Researcher: The target is a bacterial flavodoxin family protein.

Target sequence: MYNVVSIYSITNNNYRNMKIIGINGSPRINGNSAQLLEIMLKQTEQYGASTKTYHLNKMNFKGCQGCSSCREKGNCVLKDDMNVLLKEVKEADVVILSSPVYMWQMSAQTKLFTDRLMPLLKSDYSSRLVGQKLLMLYTQGNTNCSQFSTYFEYTKNMFSFLGFRVLPPFVAGGFHHENDIQKYPNIIQRAKQSAEAIMMADCI

Starting binder: PSKEEILEAIRMLYAATQAGDLEKKMKVLDFILEEMKKDPNFKKIANDFFERIIAGGGEEELKQAFDDFLASVEAQ

The two are predicted to dock like this:
């Protein structure tokens, strides 16, 4: 055994000040993607993260109306629950956005949210974000997690355009019925490991 | 810390992960994080490792990520 004593002498836990928001794009509060999101957030809390959760299907907001006013004003002119979400996104260190895969893409609720993110860009298309990380968390029926990889990569590029530091997406398959997550302790363990690694990558 | 101490810390992280020993895992991670602050080359190697874990592969991919982390440090 090599020198274990020197390893245990370090007590600085700088990674414990992280603010993480979870955004549930499932229409069901207790759906598999929502449960997986909760597992990740709880694990980050064990490493000292401060977390909040938002459920898109319970929030009152419209999709983008296409008016372009945010390009001049810096804020969306609509007055709805998206105003809270935009503020939370700008103030977070990490956004974990969960969605089931419906019809090969993110849920309608998730798409409604993403359409409202244009105010993150200035009029010259530079971003108002200053290093915020984003993780997409997908659940899908098919166990082949590569089935929708073209879509996942395309969506990663869209979030990068908005100015996020986009993390590799977490994709979990085999979900057909509510509570199917309980059948897959290996997926739960993968989610916890991913949550822990998110906490480590922010200590630079 | 020597290269051998860093390699041992990475091995200890794997062992603590497999054992589910959260307290030991956090102490080893603190050591790794402090070394990331001191050494930009190690920081890059360690961040590449953590990003692979974020992607959430299975046990074989986890083992490979640890093996590659060790190999990258050894090649320094």
């Amino acid at each position: 055994m090599y020198n274990v004593v020197s390893i245990y002498s370090i007590t600085n836990n700088n990674y414990r000040n992280m603010k993480i928001i979870g955004i549930n794009g499932s229409p069901r509060i207790n759906g598999n993607s929502a449960q997986l999101l909760e597992i990740m957030l709880k694990q980050t809390e064990q490493y000292g993260a401060s977390t909040k959760t938002y459920h898109l299907n319970k929030m009152n907001f419209k999709g983008c109306q296409g008016c372009s006013s945010c390009r001049e004003k810096g804020n969306c002119v609509l007055k709805d629950d998206m105003n809270v979400l935009l503020k939370e996104v700008k103030e977070a260190d990490v956004v974990i956005l969960s969605s089931p895969v419906y019809m090969w893409q993110m849920s309608a609720q998730t798409k409604l949210f993403t359409d409202r993110l244009m105010p993150l860009l200035k009029s010259d298309y530079s971003s108002r974000l200053v290093g915020q990380k984003l993780l997409m968390l997908y659940t899908q029926g098919n166990t082949n997690c590569s089935q929708f990889s073209t879509y996942f990569e395309y969506t990663k590029n869209m979030f990068s355009f908005l100015g996020f530091r986009v993390l590799p997406p977490f994709v979990a398959g085999g979900f057909h019925h509510e509570n199917d997550i309980q059948k897959y302790p290996n997926i739960i363990q993968r989610a916890k490991q991913s949550a822990e690694a998110i906490m480590m990558a922010d200590c630079i | 810390p020597s290269k051998e101490e860093i390699l041992e810390a990475i091995r200890m992280l794997y062992a603590a992960t497999q054992a589910g020993d959260l307290e030991k895992k956090m102490k080893v991670l603190d050591f790794i994080l402090e070394e990331m602050k001191k050494d930009p080359n190690f920081k890059k190697i360690a961040n590449d490792f953590f990003e692979r874990i974020i992607a959430g592969g299975g046990e074989e991919e986890l083992k490979q990520a640890f093996d590659d982390f060790l190999a990258s440090v050894e090649a320094q």

Modeller: All structures and outcomes here are model predictions, untested by experiment.

Researcher: What does K25→F do in the binder's second helix?

Modeller: It is predicted to bind far worse. K25 lies against the target's E196 and forms a salt bridge with it. Phenylalanine has no charge to offer, which may be the problem, but the variant cannot be placed reliably.

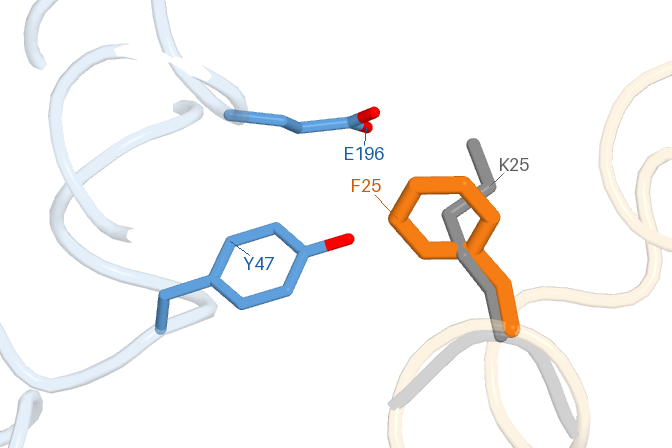
K25→F overlaid on the earlier pose near Y47 and E196, with the old side chain gray, the new one orange and target residues blue. Only one of the repeated predictions is pictured each time, with dashes for its possible hydrogen bonds; the text counts only contacts that most of the models share.

Researcher: And L33→K, further along that helix?

Modeller: The calculation favors it, making it the incumbent. Lysine keeps leucine's packing against target Y15, M200 and C203 and adds a hydrogen bond to the backbone of M199. Its long stem and polar tip plausibly serve both purposes. Binder I32 also gains contact with M200.

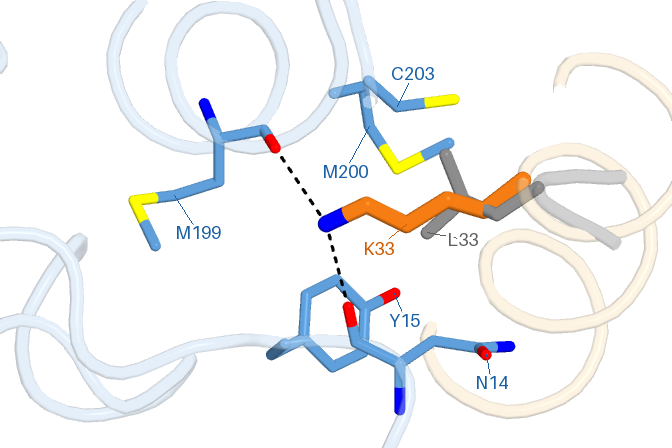
L33→K beside target N14, Y15, M199, M200 and C203.

Researcher: What about M26→Q+I54→W?

Modeller: That is a much poorer predicted binder, with no dependable pose. M26, in helix 2, rests on target Y47, while I54, in helix 3, sits against target L167, A197 and I198. Added polarity at one site or bulk at the other could be responsible.

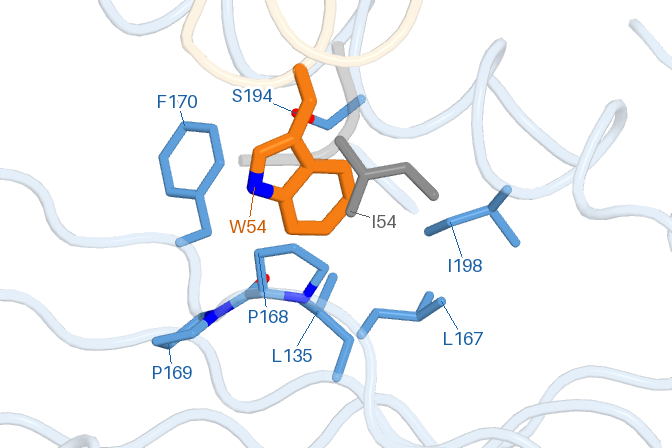
I54→W among target L167, P168, S194 and I198.

Researcher: And I54→M alone?

Modeller: It is strongly disfavored, and its placement is uncertain. Methionine is hydrophobic but unbranched and flexible, so I infer that this patch needs isoleucine's shape as well as its greasiness.

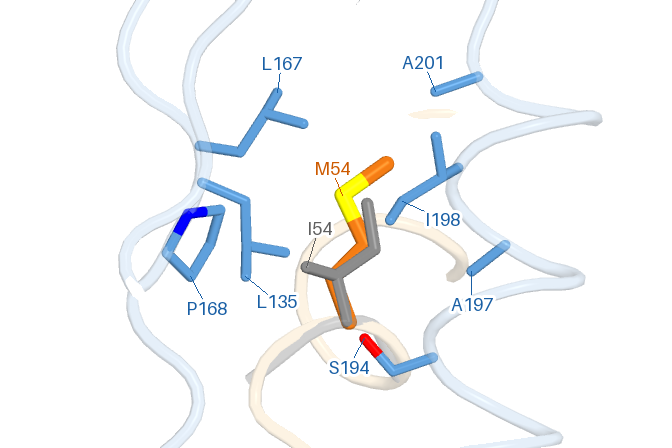
I54→M near target L167, A197 and I198.

Researcher: How does K43→L fare, in helix 3?

Modeller: It is predicted to bind far worse. Lysine lies against I204 at the target's C-terminus. Leucine might seem a natural partner for isoleucine, yet no trustworthy pose emerges, and that packing contact alone doesn't explain the loss.

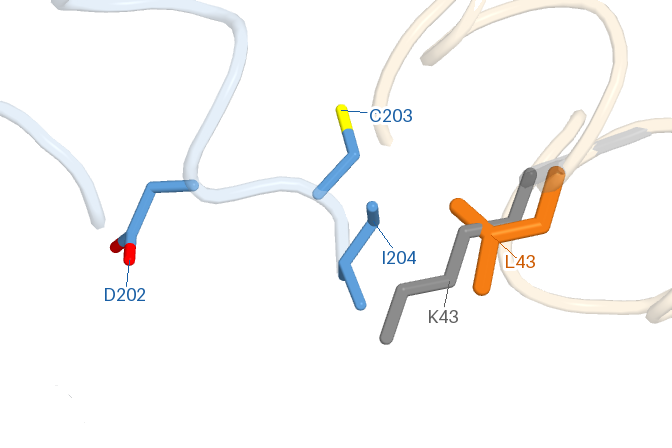
K43→L near target D202, C203 and I204.

Researcher: What happens with T17→D+L22→E?

Modeller: The pair is computed to be favorable and joins K33 in the incumbent. In helix 1, T17 only grazes target Q193, whereas aspartate packs against it and hydrogen-bonds to it. In helix 2, E22 gives up leucine's contact with target Y47. Both acids sit near the target's negative E196, so the new bond may outweigh some repulsion, but neither mutation can be credited separately.

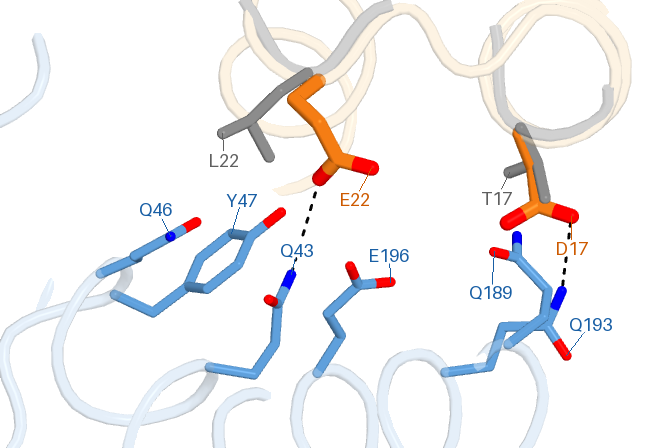
T17→D+L22→E with target Q43, Y47, Q193 and E196.

Researcher: And L29→H, in helix 2?

Modeller: It is predicted to bind better and is carried forward. Histidine retains leucine's packing on target Y47 and M200, adds contact with E196 and hydrogen-bonds to Y47. A ring with polar nitrogens seems suited to this partly polar spot, even though binder G56 loses its backbone bond to target R190.

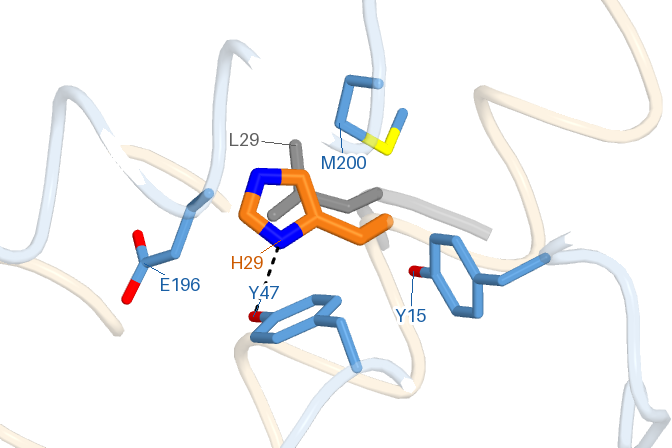
L29→H among target Y15, Y47, E196 and M200.

Researcher: What of I32→F+E59→Y?

Modeller: The calculation strongly disfavors it. In helix 4, E59 has no stable partner, while tyrosine hydrogen-bonds to target Q193 and E196. However, F32 in helix 2 largely loses isoleucine's contact with target M200, and binder H29 loses its bond to Y47. Those losses may outweigh the gains.

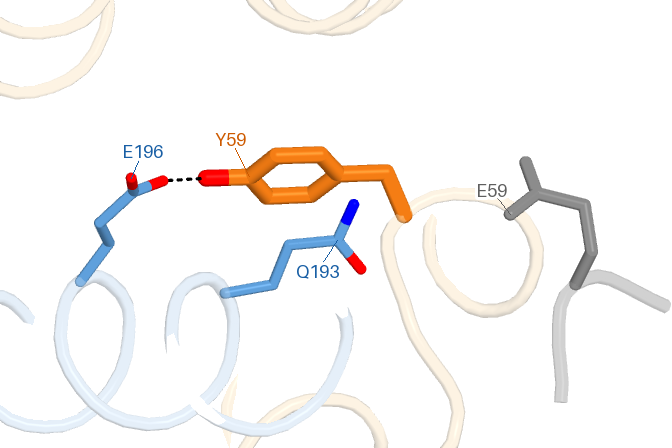
E59→Y near target Q193 and E196, with the old binder overlaid on the new pose.

Researcher: And K24→I+K33→F, both in helix 2?

Modeller: Predicted binding is about the same, so the incumbent stays. Position 24 makes no lasting target contact either way. K33, here bonded to the backbone of target M199 and M200, gives way to a ring lying against R16, M200, C203 and I204. Broader packing may compensate for the lost bonds.

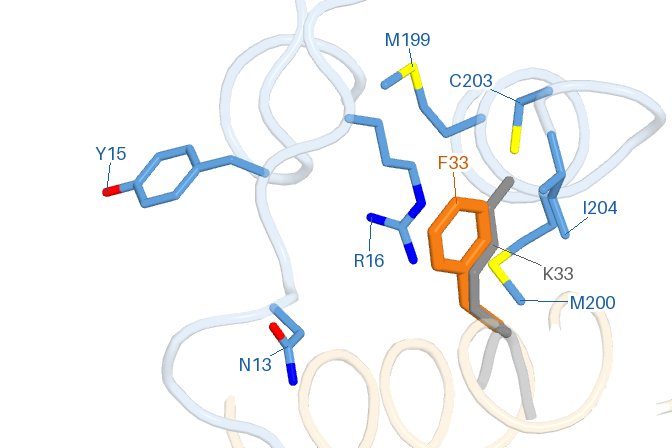
K33→F beside target R16, M199, M200, C203 and I204.

Researcher: How about K25→L+K43→R?

Modeller: It is a far poorer predicted binder. In the incumbent, K25 and K43 form salt bridges with target E196 and D202, respectively. Both bridges disappear: leucine only skims Y47 and E196, and arginine, though still positive, merely brushes I204. Either loss could matter, consistent with the earlier single mutations at these positions.

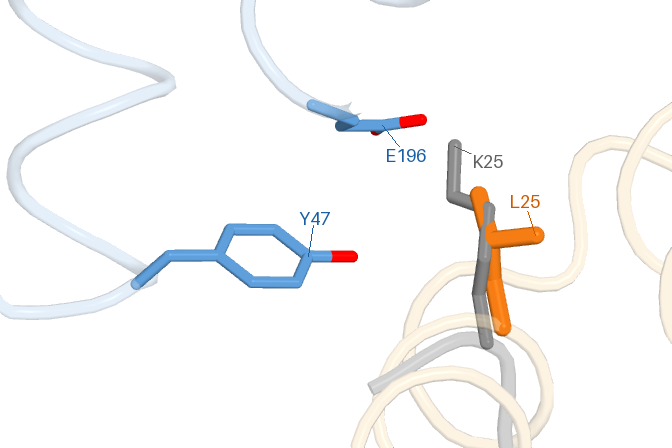
K25→L near target Y47 and E196.

Researcher: What does E22→M+I53→V give?

Modeller: The calculation is essentially neutral, and neither is kept. Methionine trades glutamate's hydrogen bond to target Q43, and its like charge near E196, for packing on Q46 and Y47. In helix 3, valine covers target Q193 and A197 as isoleucine does. Both sites appear to allow some latitude.

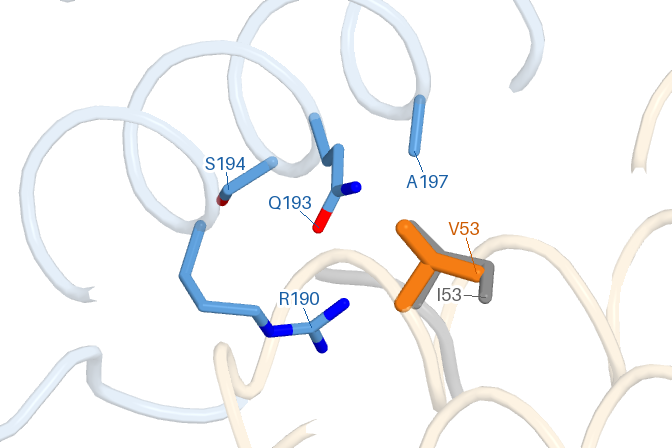
I53→V near target Q193 and A197.

Researcher: And A9→V+D17→E, in helix 1?

Modeller: Predicted binding hardly changes, so the incumbent stands. Valine reaches target V4, where alanine has no steady partner, and three other binder residues pick up V5, though K25 stops packing on E196. Glutamate preserves aspartate's bond to target Q193, suggesting that either length works.

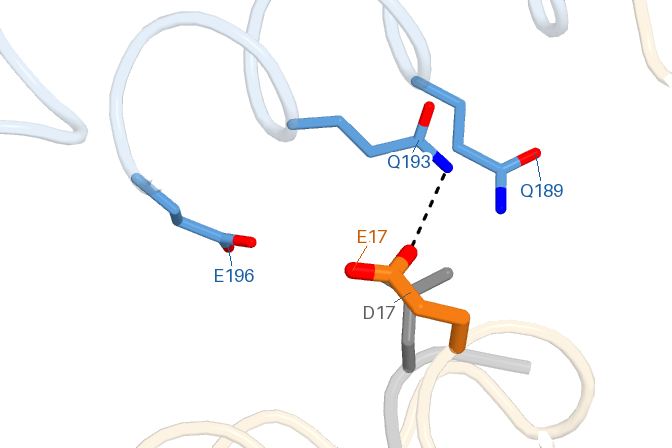
D17→E near target Q189, Q193 and E196.

Researcher: What about I32→V?

Modeller: It is computed to be about equal and is not adopted. Valine is a carbon smaller but similarly branched, and it still rests on target M200, which may be all this position requires.

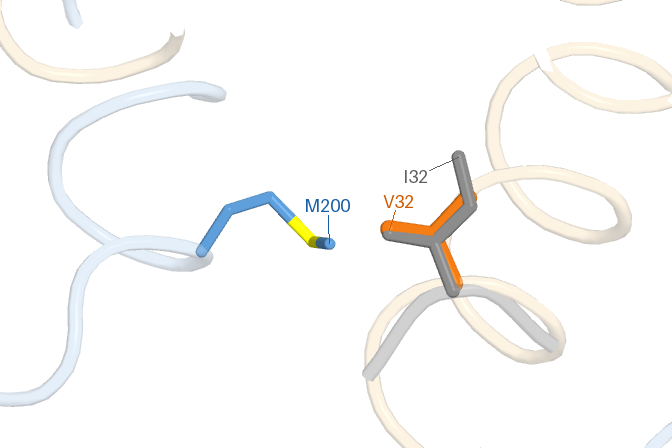
I32→V against target M200.

Researcher: And I32→M+M36→L?

Modeller: That is computed to be very unfavorable. Both helix 2 residues originally press on target M200. Afterwards, M32 scarcely reaches it and L36 contacts I204 instead. Uncovering M200 is a plausible cause, although the blame cannot be divided.

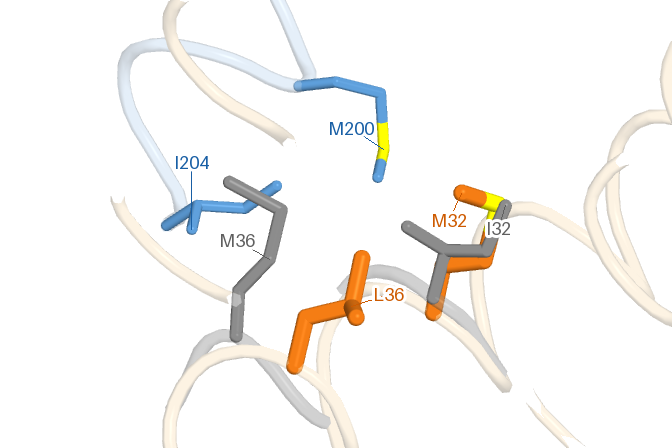
I32→M+M36→L with target M200 and I204.

Researcher: How does E22→Y+F50→I do?

Modeller: It is predicted to bind much worse. Tyrosine replaces the bond to target Q43 with packing and backbone bonds at Q46 and Y47. In helix 3, isoleucine keeps phenylalanine's partners, target A197 and M200, and adds A201. Elsewhere, however, binder D17 and H29 lose their hydrogen bonds to Q193 and Y47, so the pair may unsettle the wider fit.

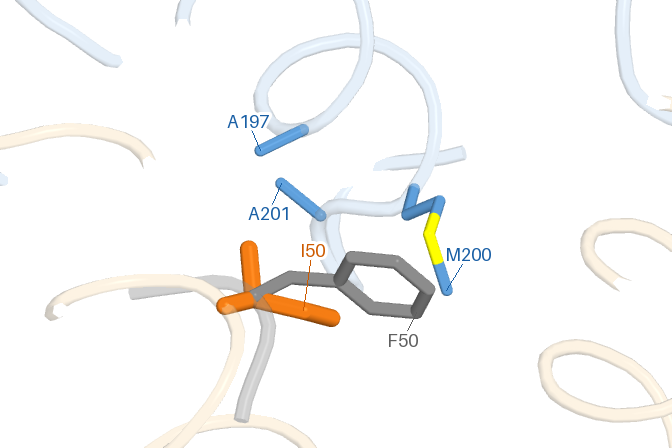
F50→I against target A197, M200 and A201.

Researcher: What about E51→F, in helix 3?

Modeller: The calculation disfavors it. Glutamate forms a salt bridge with target R165, whereas phenylalanine lies against L167 and A201. The hydrophobic contact apparently fails to repay the lost charge pair.

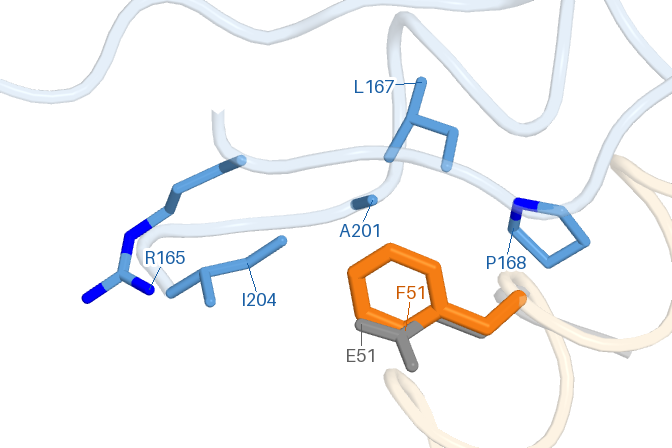
E51→F near target R165, L167 and A201.

Researcher: And E51→R?

Modeller: It is a poorer predicted binder. Arginine cannot pair with the target's positive R165 and contacts I204 instead. Both replacements remove that bridge, which suggests the acid matters.

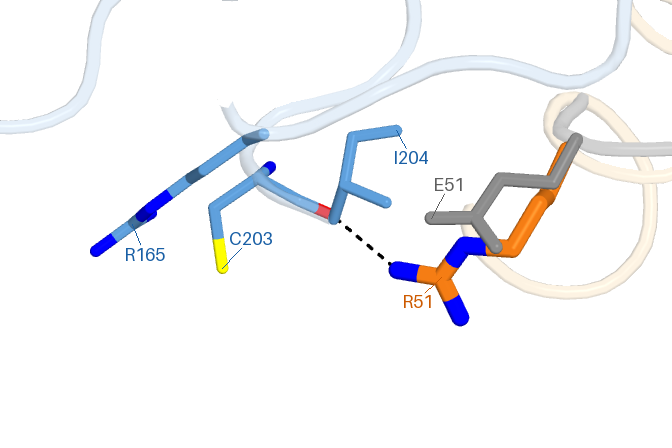
E51→R near target R165, C203 and I204.

Researcher: Which design is best overall?

Modeller: The incumbent, carrying T17→D+L22→E+L29→H+L33→K. It is predicted to bind far better than the start, with a confidently modelled interface.

Its sequence is: PSKEEILEAIRMLYAADQAGDEEKKMKVHDFIKEEMKKDPNFKKIANDFFERIIAGGGEEELKQAFDDFLASVEAQ

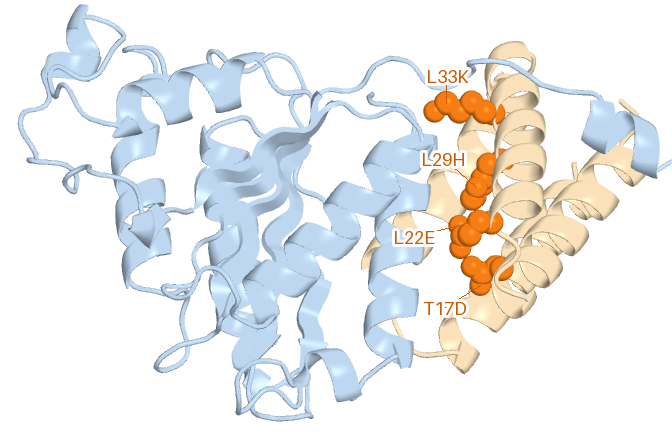
The final complex, with the target pale blue, the binder pale orange and side chains that differ from the start as orange spheres.

Researcher: What does this target want from a binder?

Modeller: The predictions favor a closely fitted hydrophobic center with polar partners around it. Binder I54 sits against target L167, A197 and I198, while F50, M36 and isoleucine or valine at 32 cover M200. Around these, the calculation favors lysines at binder 25 and 43 for target E196 and D202, glutamate at 51 for R165, and histidine at 29 for Y47. Either acid at binder 17 can bond to Q193. Position 33 accepts lysine or phenylalanine, and 22 and 53 show some tolerance, though that evidence comes from paired mutations.

The predictions argue against breaking the salt bridges, replacing I54 even with methionine, or accepting changes that pull side chains off M200. Extra contacts elsewhere do not make up for such losses in these models.